Mutating a nanobody against the putative DNA replication protein DnaD

The nanobody covers a patch of DnaD made of helices and short loops, where hydrophobic side chains lie among positively charged ones. No experiment stands behind what follows: every structure and every verdict on binding is computed.

Target sequence: MTEGKVNRSMSVIKNLIEQLNDSEEAIGFPKSLLKNYIKIGIKPNEWSLYCLIETLQKEGKEVPHQSELAEMLDMSTRNVQVMIADLKNKGLLETKVIKRENRTIYNFKPMIDMANRYEQLTS

Starting nanobody: QVQLQESGGGLVQAGGSLRLSCAASGRSPIILAVGWFRQAPGKEREFVATVNTLGGHTVYADFVKGRFTLSRDNAKNMVYLQMNSLKPEDTAVYYCGAGEKLDNVADPEGYDYWGQGTQVTVSS

Structure prediction before any mutation:
């Protein structure tokens, strides 16, 4: 036990690390998004959040609560909340809360679509 | 450089409607956001609504949601703000802003170009 106590946040993080470490394949991201995310309003820290959440979802894993995401990214919970709100307010992210399962589904299709359209305008 | 011109303001009685227009002209750059802001005397400039030009996603301030509708006509480079059920507290100068990035869309600093504004006055 870390610091002499069982820490629920540490247990959740350890389980997520084990889930990711079981995957030997790289997770691919759309090239248009990688090339253009700054231009369409995604900040570097928000890109890191996207990479983590989308990797978990593509692997069929449950996305952890915002406080655990924050610990994985070495950020405050408030910063993660601000980043999620920023992406949603820009139309780059949609979320759906599933109250029965106490979890959130993150839909990143809007930012991918916008990156594709931006690339078409600039190529 | 982008030039913006607002129109459609005026005097209207409470409960009435107005449609504001923002016409964009000029050559590049690529504009990703067009937003409406307002400023009443003695108050801070307030976010009203914005639209994403690539996908049409709209965002409204909480205080105007349900009464105002933002729409656009890409062929004419026009953005419209349909304002219904107007209240005296909606009295302000309304500004159209255009931004090259989708950053801080509810913040005036997120916009690079501005129109001169159009006065909306709602009498009781």
């Amino acid at each position: 036990m870390t610091e002499g106590k069982v820490n629920r946040s540490m247990s959740v993080i350890k389980n997520l690390i084990e889930q990711l470490n079981d995957s030997e394949e790289a997770i691919g991201f759309p090239k248009s998004l990688l090339k253009n995310y700054i231009k369409i309003g995604i900040k570097p820290n928000e890109w890191s959040l996207y990479c983590l959440i989308e990797t978990l979802q593509k692997e069929g894993k449950e996305v952890p609560h915002q406080s655990e995401l924050a610990e994985m990214l070495d950020m405050s919970t408030r910063n993660v909340q601000v980043m999620i709100a920023d992406l949603k307010n820009k139309g780059l992210l949609e979320t759906k809360v599933i109250k029965r399962e106490n979890r959130t589904i993150y839909n990143f299709k809007p930012m991918i679509d916008m990156a594709n359209r931006y690339e078409q305008l600039t190529s | 450089q982008v030039q913006l011109q607002e129109s459609g303001g005026g005097l209207v009685q409470a409960g009435g409607s107005l449609r504001l227009s923002c016409a964009a002209s000029g050559r590049s750059p690529i504009i990703l956001a067009v937003g409406w802001f307002r400023q009443a005397p003695g108050k801070e400039r307030e976010f009203v609504a914005t639209v994403n030009t690539l996908g049409g996603h709209t965002v409204y301030a909480d205080f105007v949601k349900g009464r105002f509708t933002l729409s656009r006509d890409n062929a004419k480079n026009m953005v419209y703000l349909q304002m219904n059920s107007l209240k005296p507290e909606d009295t302000a100068v309304y500004y159209c802003g255009a931004g090259e990035k989708l950053d801080n869309v509810a913040d005036p600093e997120g916009y690079d170009y501005w129109g001169q504004g159009t006065q909306v006055t709602v009498s009781s």

Residues are numbered sequentially along each chain, without an antibody numbering scheme. Each round mutates the template, meaning the best design so far, and is judged against it. CDR1, CDR2 and CDR3 are the nanobody's binding loops.

1. What happens with phenylalanine in place of Leu32 and tyrosine in place of Asp103? Leu32, in CDR1, packs against the target's Tyr118, while Asp103, in CDR3, forms salt bridges with the target's Lys43 and Lys90 and lies near its like-charged Asp86. Predicted binding is weaker, and the template stays. No reliable pose emerges. Crowding by the rings or loss of the salt bridges could be responsible, but the two mutations cannot be separated.

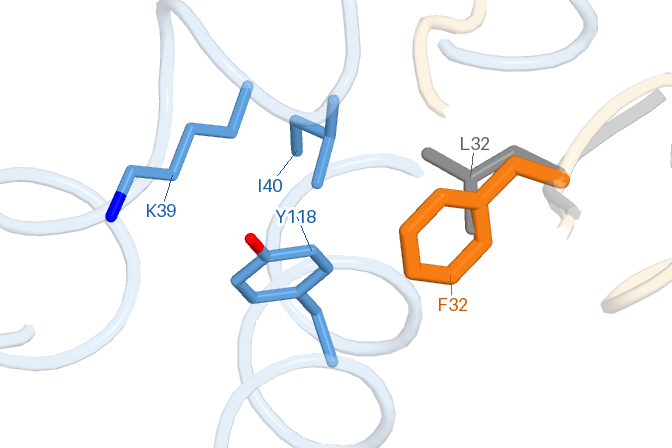
Phenylalanine in place of Leu32, with the old side chain gray, the new one orange and the target's Lys39, Ile40 and Tyr118 blue. These views use one predicted model apiece and draw its polar contacts as dashes; some don't hold up in repeat predictions, and the text doesn't count them.

2. How does arginine in place of Lys101 fare? This CDR3 lysine only grazes the target's Lys39. The mutation is predicted to be tolerated, with no real gain, and is not kept. Arginine makes the same glancing contact, and the binder's Ile30 picks up the target's Thr122. One long, positive side chain apparently substitutes for another.

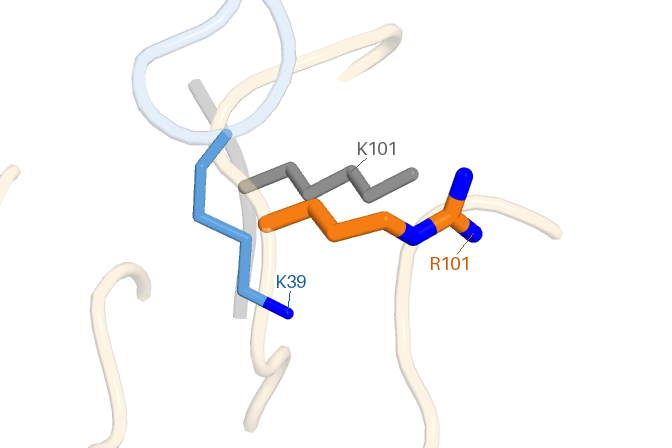
Arginine in place of Lys101, with the target's Lys39.

3. What does glycine in place of Leu102 do? The leucine, in CDR3, rests against the target's Ile40. The variant underperforms in silico and is dropped. Its placement on the target is uncertain, plausibly because glycine removes a hydrophobic contact and loosens the loop.

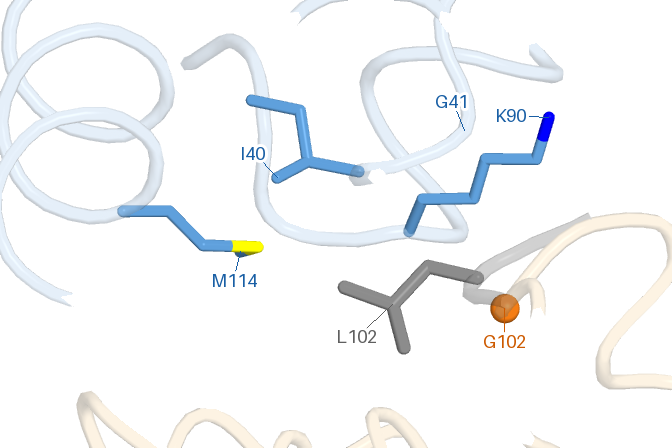
Glycine in place of Leu102, laid onto the earlier design's pose, with the target's Ile40, Gly41, Lys90 and Met114.

4. What about phenylalanine in place of Leu54? This CDR2 leucine packs against the target's Met114, Arg117 and Tyr118, and its backbone hydrogen-bonds to Arg117. Predicted binding is stronger, and the variant becomes the template. The ring lies against Met114 and Arg117, without the Tyr118 contact or the hydrogen bond. Elsewhere, the binder's Leu32 reaches the target's Ile40, Lys101 packs against the target's Lys39, and Asn52 trades the target's Met114 for a hydrogen bond to its Lys90 backbone. A flat ring probably suits the methionine and arginine side chains and reseats the neighboring loops.

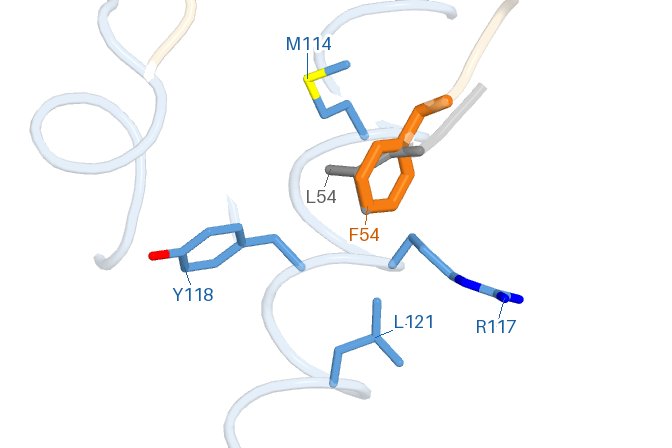
Phenylalanine in place of Leu54, with the target's Met114, Arg117, Tyr118 and Leu121.

5. What follows from threonine in place of Asn52 and tryptophan in place of Asp103? Asn52, in CDR2, hydrogen-bonds to the target's Lys90 backbone, and Asp103 now only brushes the target's Lys43 and Lys90. The pair is predicted to be severely damaging and is discarded. No dependable pose is found. Threonine may be too short for the hydrogen bond, or tryptophan too bulky for its site.

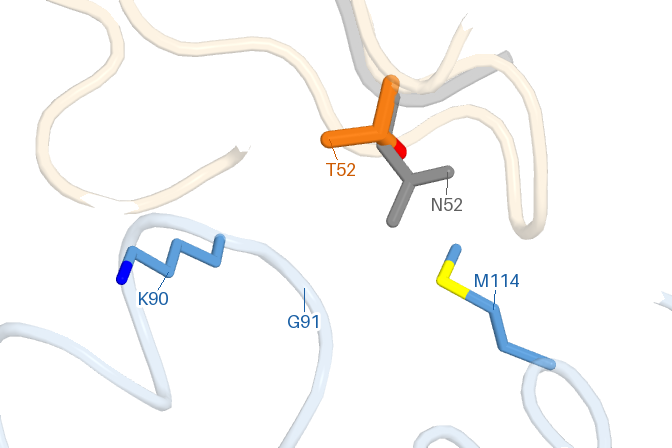
Threonine in place of Asn52, laid onto the earlier design's pose, with the target's Lys90, Gly91 and Met114.

6. How does isoleucine in place of Val105 compare? The valine, in CDR3, has no consistent contact with the target. The variant comes out ahead in the prediction and takes over as the template. Isoleucine packs against the target's Lys90, so its extra carbon seems to close a gap to the lysine's hydrocarbon stem.

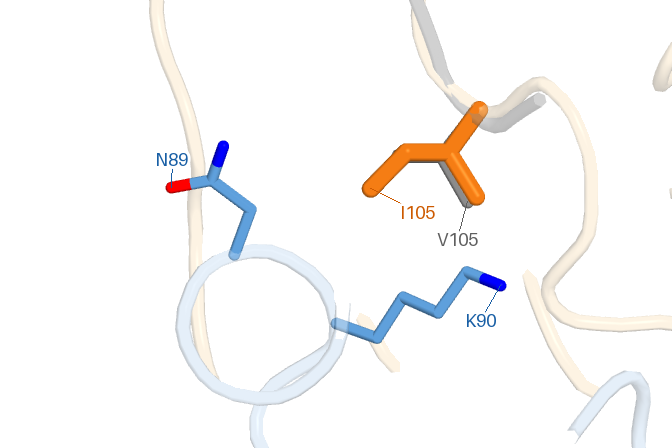
Isoleucine in place of Val105, with the target's Asn89 and Lys90.

7. What comes of tryptophan in place of Leu32 and glutamate in place of Lys101? Leu32 sits among the target's Ile40, Met114 and Tyr118, and Lys101 lies along the target's Lys39, Ile40 and Gly41. Predicted binding is far weaker, so the template stands. The model settles on no convincing pose. Tryptophan may overfill the leucine's niche, and glutamate both shortens the side chain and reverses its charge. Either could explain the loss.

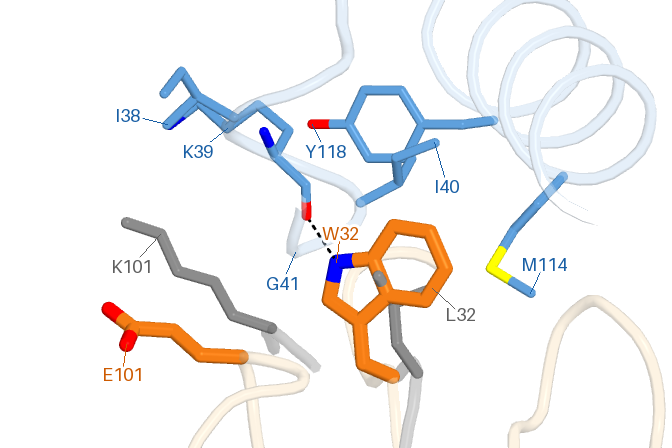
Tryptophan in place of Leu32 and glutamate in place of Lys101, with the target's Ile38, Lys39, Ile40, Gly41, Met114 and Tyr118.

8. What is the effect of proline in place of Ile30? This CDR1 isoleucine touches the target's Tyr118 and Leu121. Predicted binding is essentially unchanged, and the isoleucine stays. Proline keeps both contacts and adds the target's Thr122, while the binder's Phe54 exchanges the target's Leu121 for its Asp113. Either compact nonpolar side chain appears to serve.

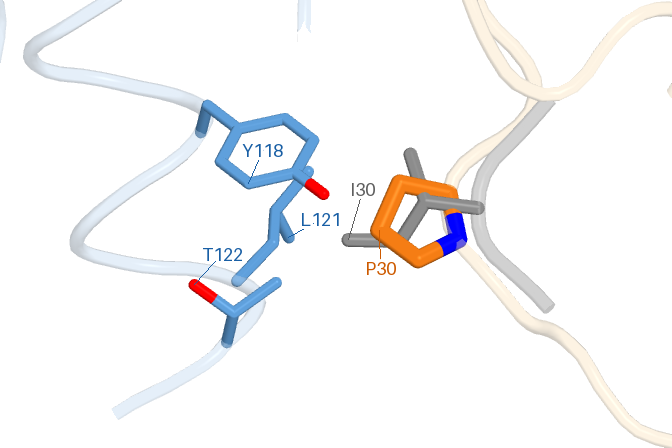
Proline in place of Ile30, with the target's Tyr118, Leu121 and Thr122.

9. What about glutamine in place of Glu100 and leucine in place of Lys101? In CDR3, Glu100 just skims the target's Lys39, while Lys101 packs along the target's Lys39, Ile40 and Gly41. The variant falls far behind in the prediction and is set aside. It has no trustworthy pose. Two charges vanish together, so the loss cannot be pinned on either mutation.

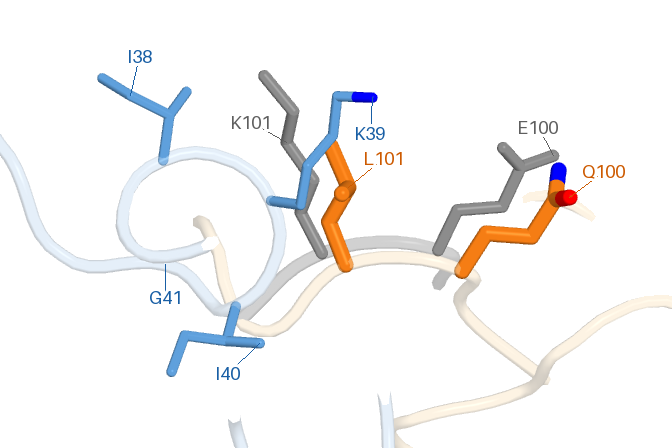
Glutamine in place of Glu100 and leucine in place of Lys101, with the target's Ile38, Lys39, Ile40 and Gly41.

10. What does tyrosine in place of Phe54 do? The phenylalanine packs against the target's Met114, Arg117 and Leu121. The mutation is predicted to weaken binding sharply, and phenylalanine remains. Tyrosine keeps Met114 and Arg117, loses Leu121, and both touches and hydrogen-bonds to the target's Asp113. The hydroxyl may draw the ring away from its hydrophobic seat, though the contacts hardly explain so large a drop.

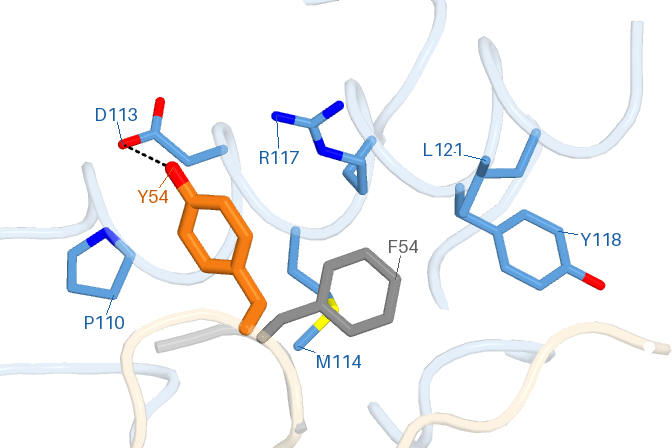
Tyrosine in place of Phe54, with the target's Pro110, Asp113, Met114, Arg117, Tyr118 and Leu121.

11. How do threonine in place of Gly55 and methionine in place of Ala106 fare? Neither Gly55, in CDR2, nor Ala106, in CDR3, touches the target consistently. The variant outperforms the template in silico and replaces it. Threonine grazes the target's Gly91 and Pro110, methionine packs against its Asn89, and the binder's Phe54 gains the target's Tyr118. The larger side chains probably extend the interface, although their separate contributions are unknown.

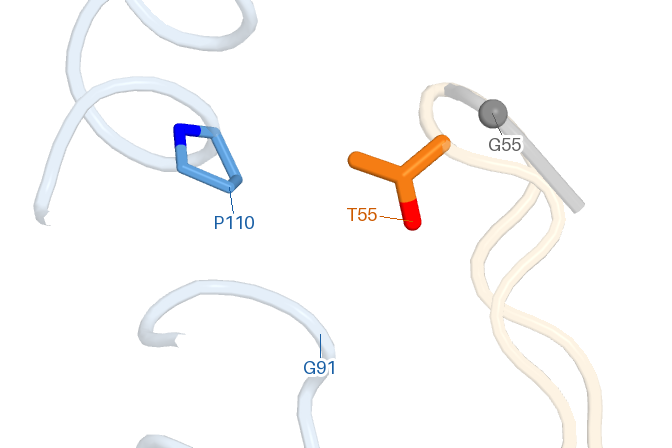
Threonine in place of Gly55, with the target's Gly91 and Pro110.

12. What happens with aspartate in place of Lys101? The lysine lies against the target's Lys39 and Ile40. This mutation is predicted to be highly damaging and is not kept. Aspartate scarcely reaches Lys39. The binder's Leu102 loses its backbone hydrogen bonds to the target's Ile40 and Lys90, and Met106 loses the target's Asn89. Although a negative charge might seem to suit a neighboring lysine, a long, positive side chain appears to hold CDR3 in position better.

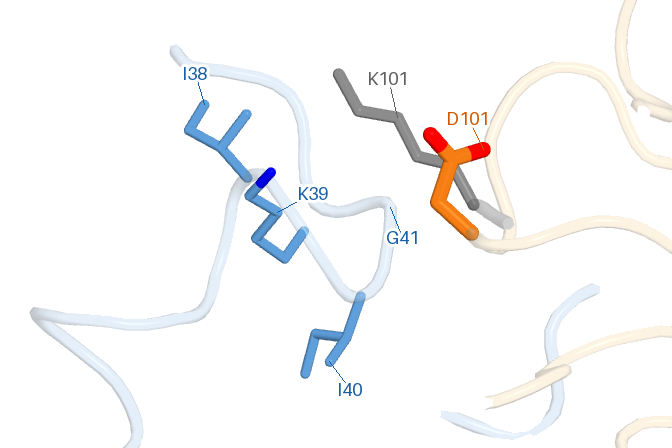
Aspartate in place of Lys101, with the target's Ile38, Lys39, Ile40 and Gly41.

13. How does glutamate in place of Thr58 compare? This CDR2 threonine makes no lasting contact with the target. The mutation is neutral in the prediction, and the template is retained. Glutamate also finds no steady partner, which likely explains why its charge matters so little.

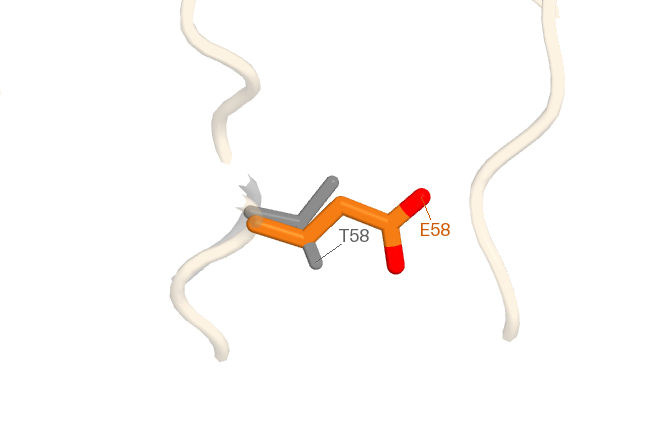
Glutamate in place of Thr58, with no target residue near enough to draw.

14. What if threonine in place of Ser28 accompanies glutamate in place of Thr58? Ser28, in CDR1, has no consistent target contact, and neither does Thr58. The variant draws level in silico and is not carried forward. Neither new side chain engages the target, suggesting that both lie outside the interface.

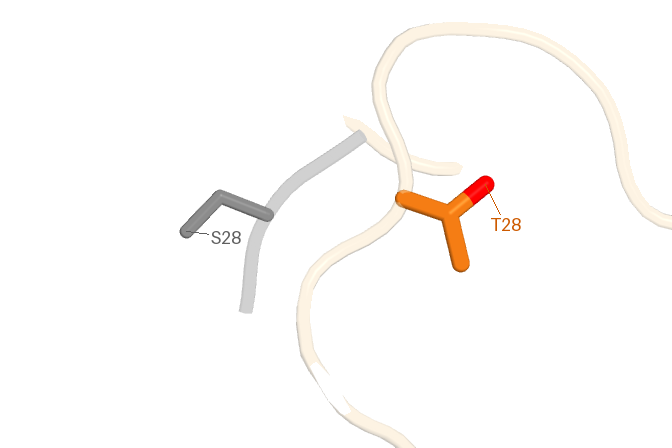
Threonine in place of Ser28, with no target residue near enough to draw.

15. What comes of tryptophan in place of Lys101 and isoleucine in place of Leu102? Lys101 rests on the target's Lys39 and Ile40. Leu102 packs against the target's Lys90, Leu92 and Met114, and its backbone hydrogen-bonds to Lys90 and the Ile40 backbone. The pair underperforms in silico, leaving the template unchanged. Tryptophan meets the target's Ile38 and Lys39. Isoleucine touches the target's Ile40, Gly41, Lys90 and Met114 but not Leu92, and its backbone now pairs with the target's Lys39 and Gly41. The binder's Leu32 gains the target's Lys39, while Met106 loses the target's Asn89. CDR3 seems to slip into a less favorable alignment, through either mutation or both.

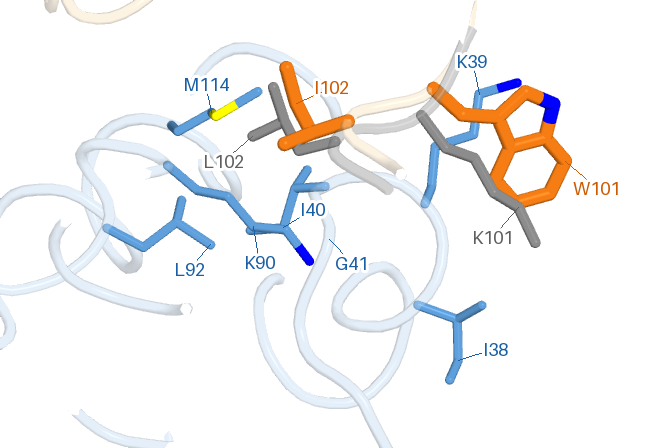
Tryptophan in place of Lys101 and isoleucine in place of Leu102, with the target's Ile38, Lys39, Ile40, Gly41, Lys90, Leu92 and Met114.

16. What about alanine in place of Gly99 and glycine in place of Asp103? In CDR3, Gly99 has no steady target contact, and Asp103 only brushes the target's Lys43 and Lys90. The pair is predicted to be advantageous and becomes the template. The backbone of Gly103 hydrogen-bonds to Lys90, the binder's Leu102 gains packing against the target's Ile40, and Ala99 makes no regular contact. Glycine may let the loop settle closer while alanine stiffens its base, but neither mutation is tested alone.

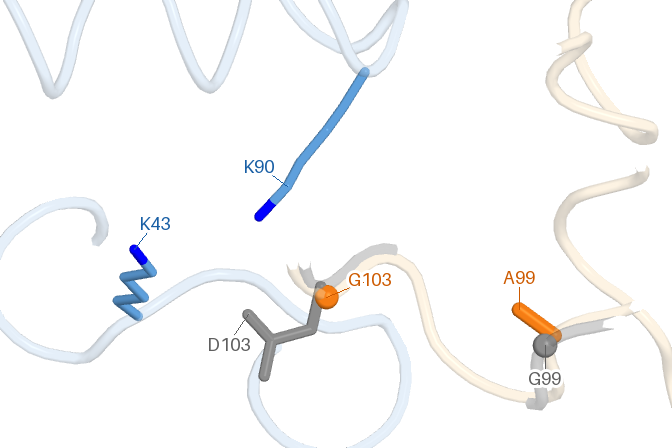
Alanine in place of Gly99 and glycine in place of Asp103, with the target's Lys43 and Lys90.

The design from round 16 is the best overall, with a confidently modelled interface and far stronger predicted binding than the start. It carries the new residues Phe54, Thr55, Ala99, Gly103, Ile105 and Met106.

Final nanobody: QVQLQESGGGLVQAGGSLRLSCAASGRSPIILAVGWFRQAPGKEREFVATVNTFTGHTVYADFVKGRFTLSRDNAKNMVYLQMNSLKPEDTAVYYCGAAEKLGNIMDPEGYDYWGQGTQVTVSS

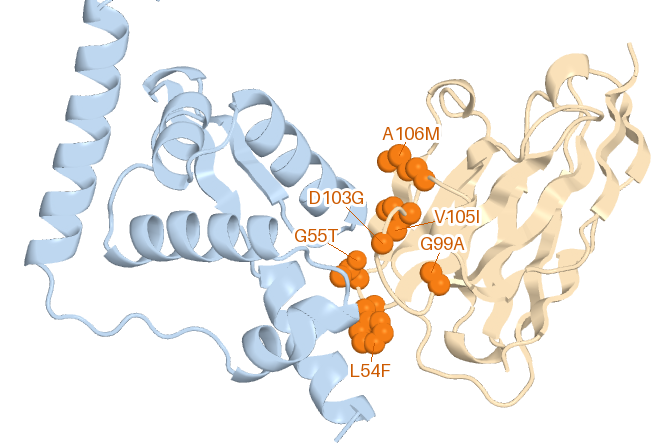
The whole final complex, with the target pale blue, the binder pale orange and the side chains that differ from the start as orange spheres.

The predictions favor a binder that covers the target's Met114, Arg117, Tyr118 and Leu121 with nonpolar side chains: phenylalanine at binder position 54, leucine at 32, and isoleucine or proline at 30. They also favor leucine at 102, set among the target's Ile40, Lys90, Leu92 and Met114 and secured by backbone hydrogen bonds, with a long, positive side chain at 101. Around the target's Lys88 to Gly91, the binder's Asn52 and His57 hydrogen-bond to the backbone, while Ile105 and Met106 add packing. The starting salt bridges at binder position 103 appear dispensable, since the best design has glycine there.

The clearest things to avoid, by these predictions, are tyrosine at binder position 54, aspartate at 101 and glycine at 102. Aromatic rings at 32 or 103, and glutamate, leucine or tryptophan at 101, are also suspect, although each appears only alongside another mutation.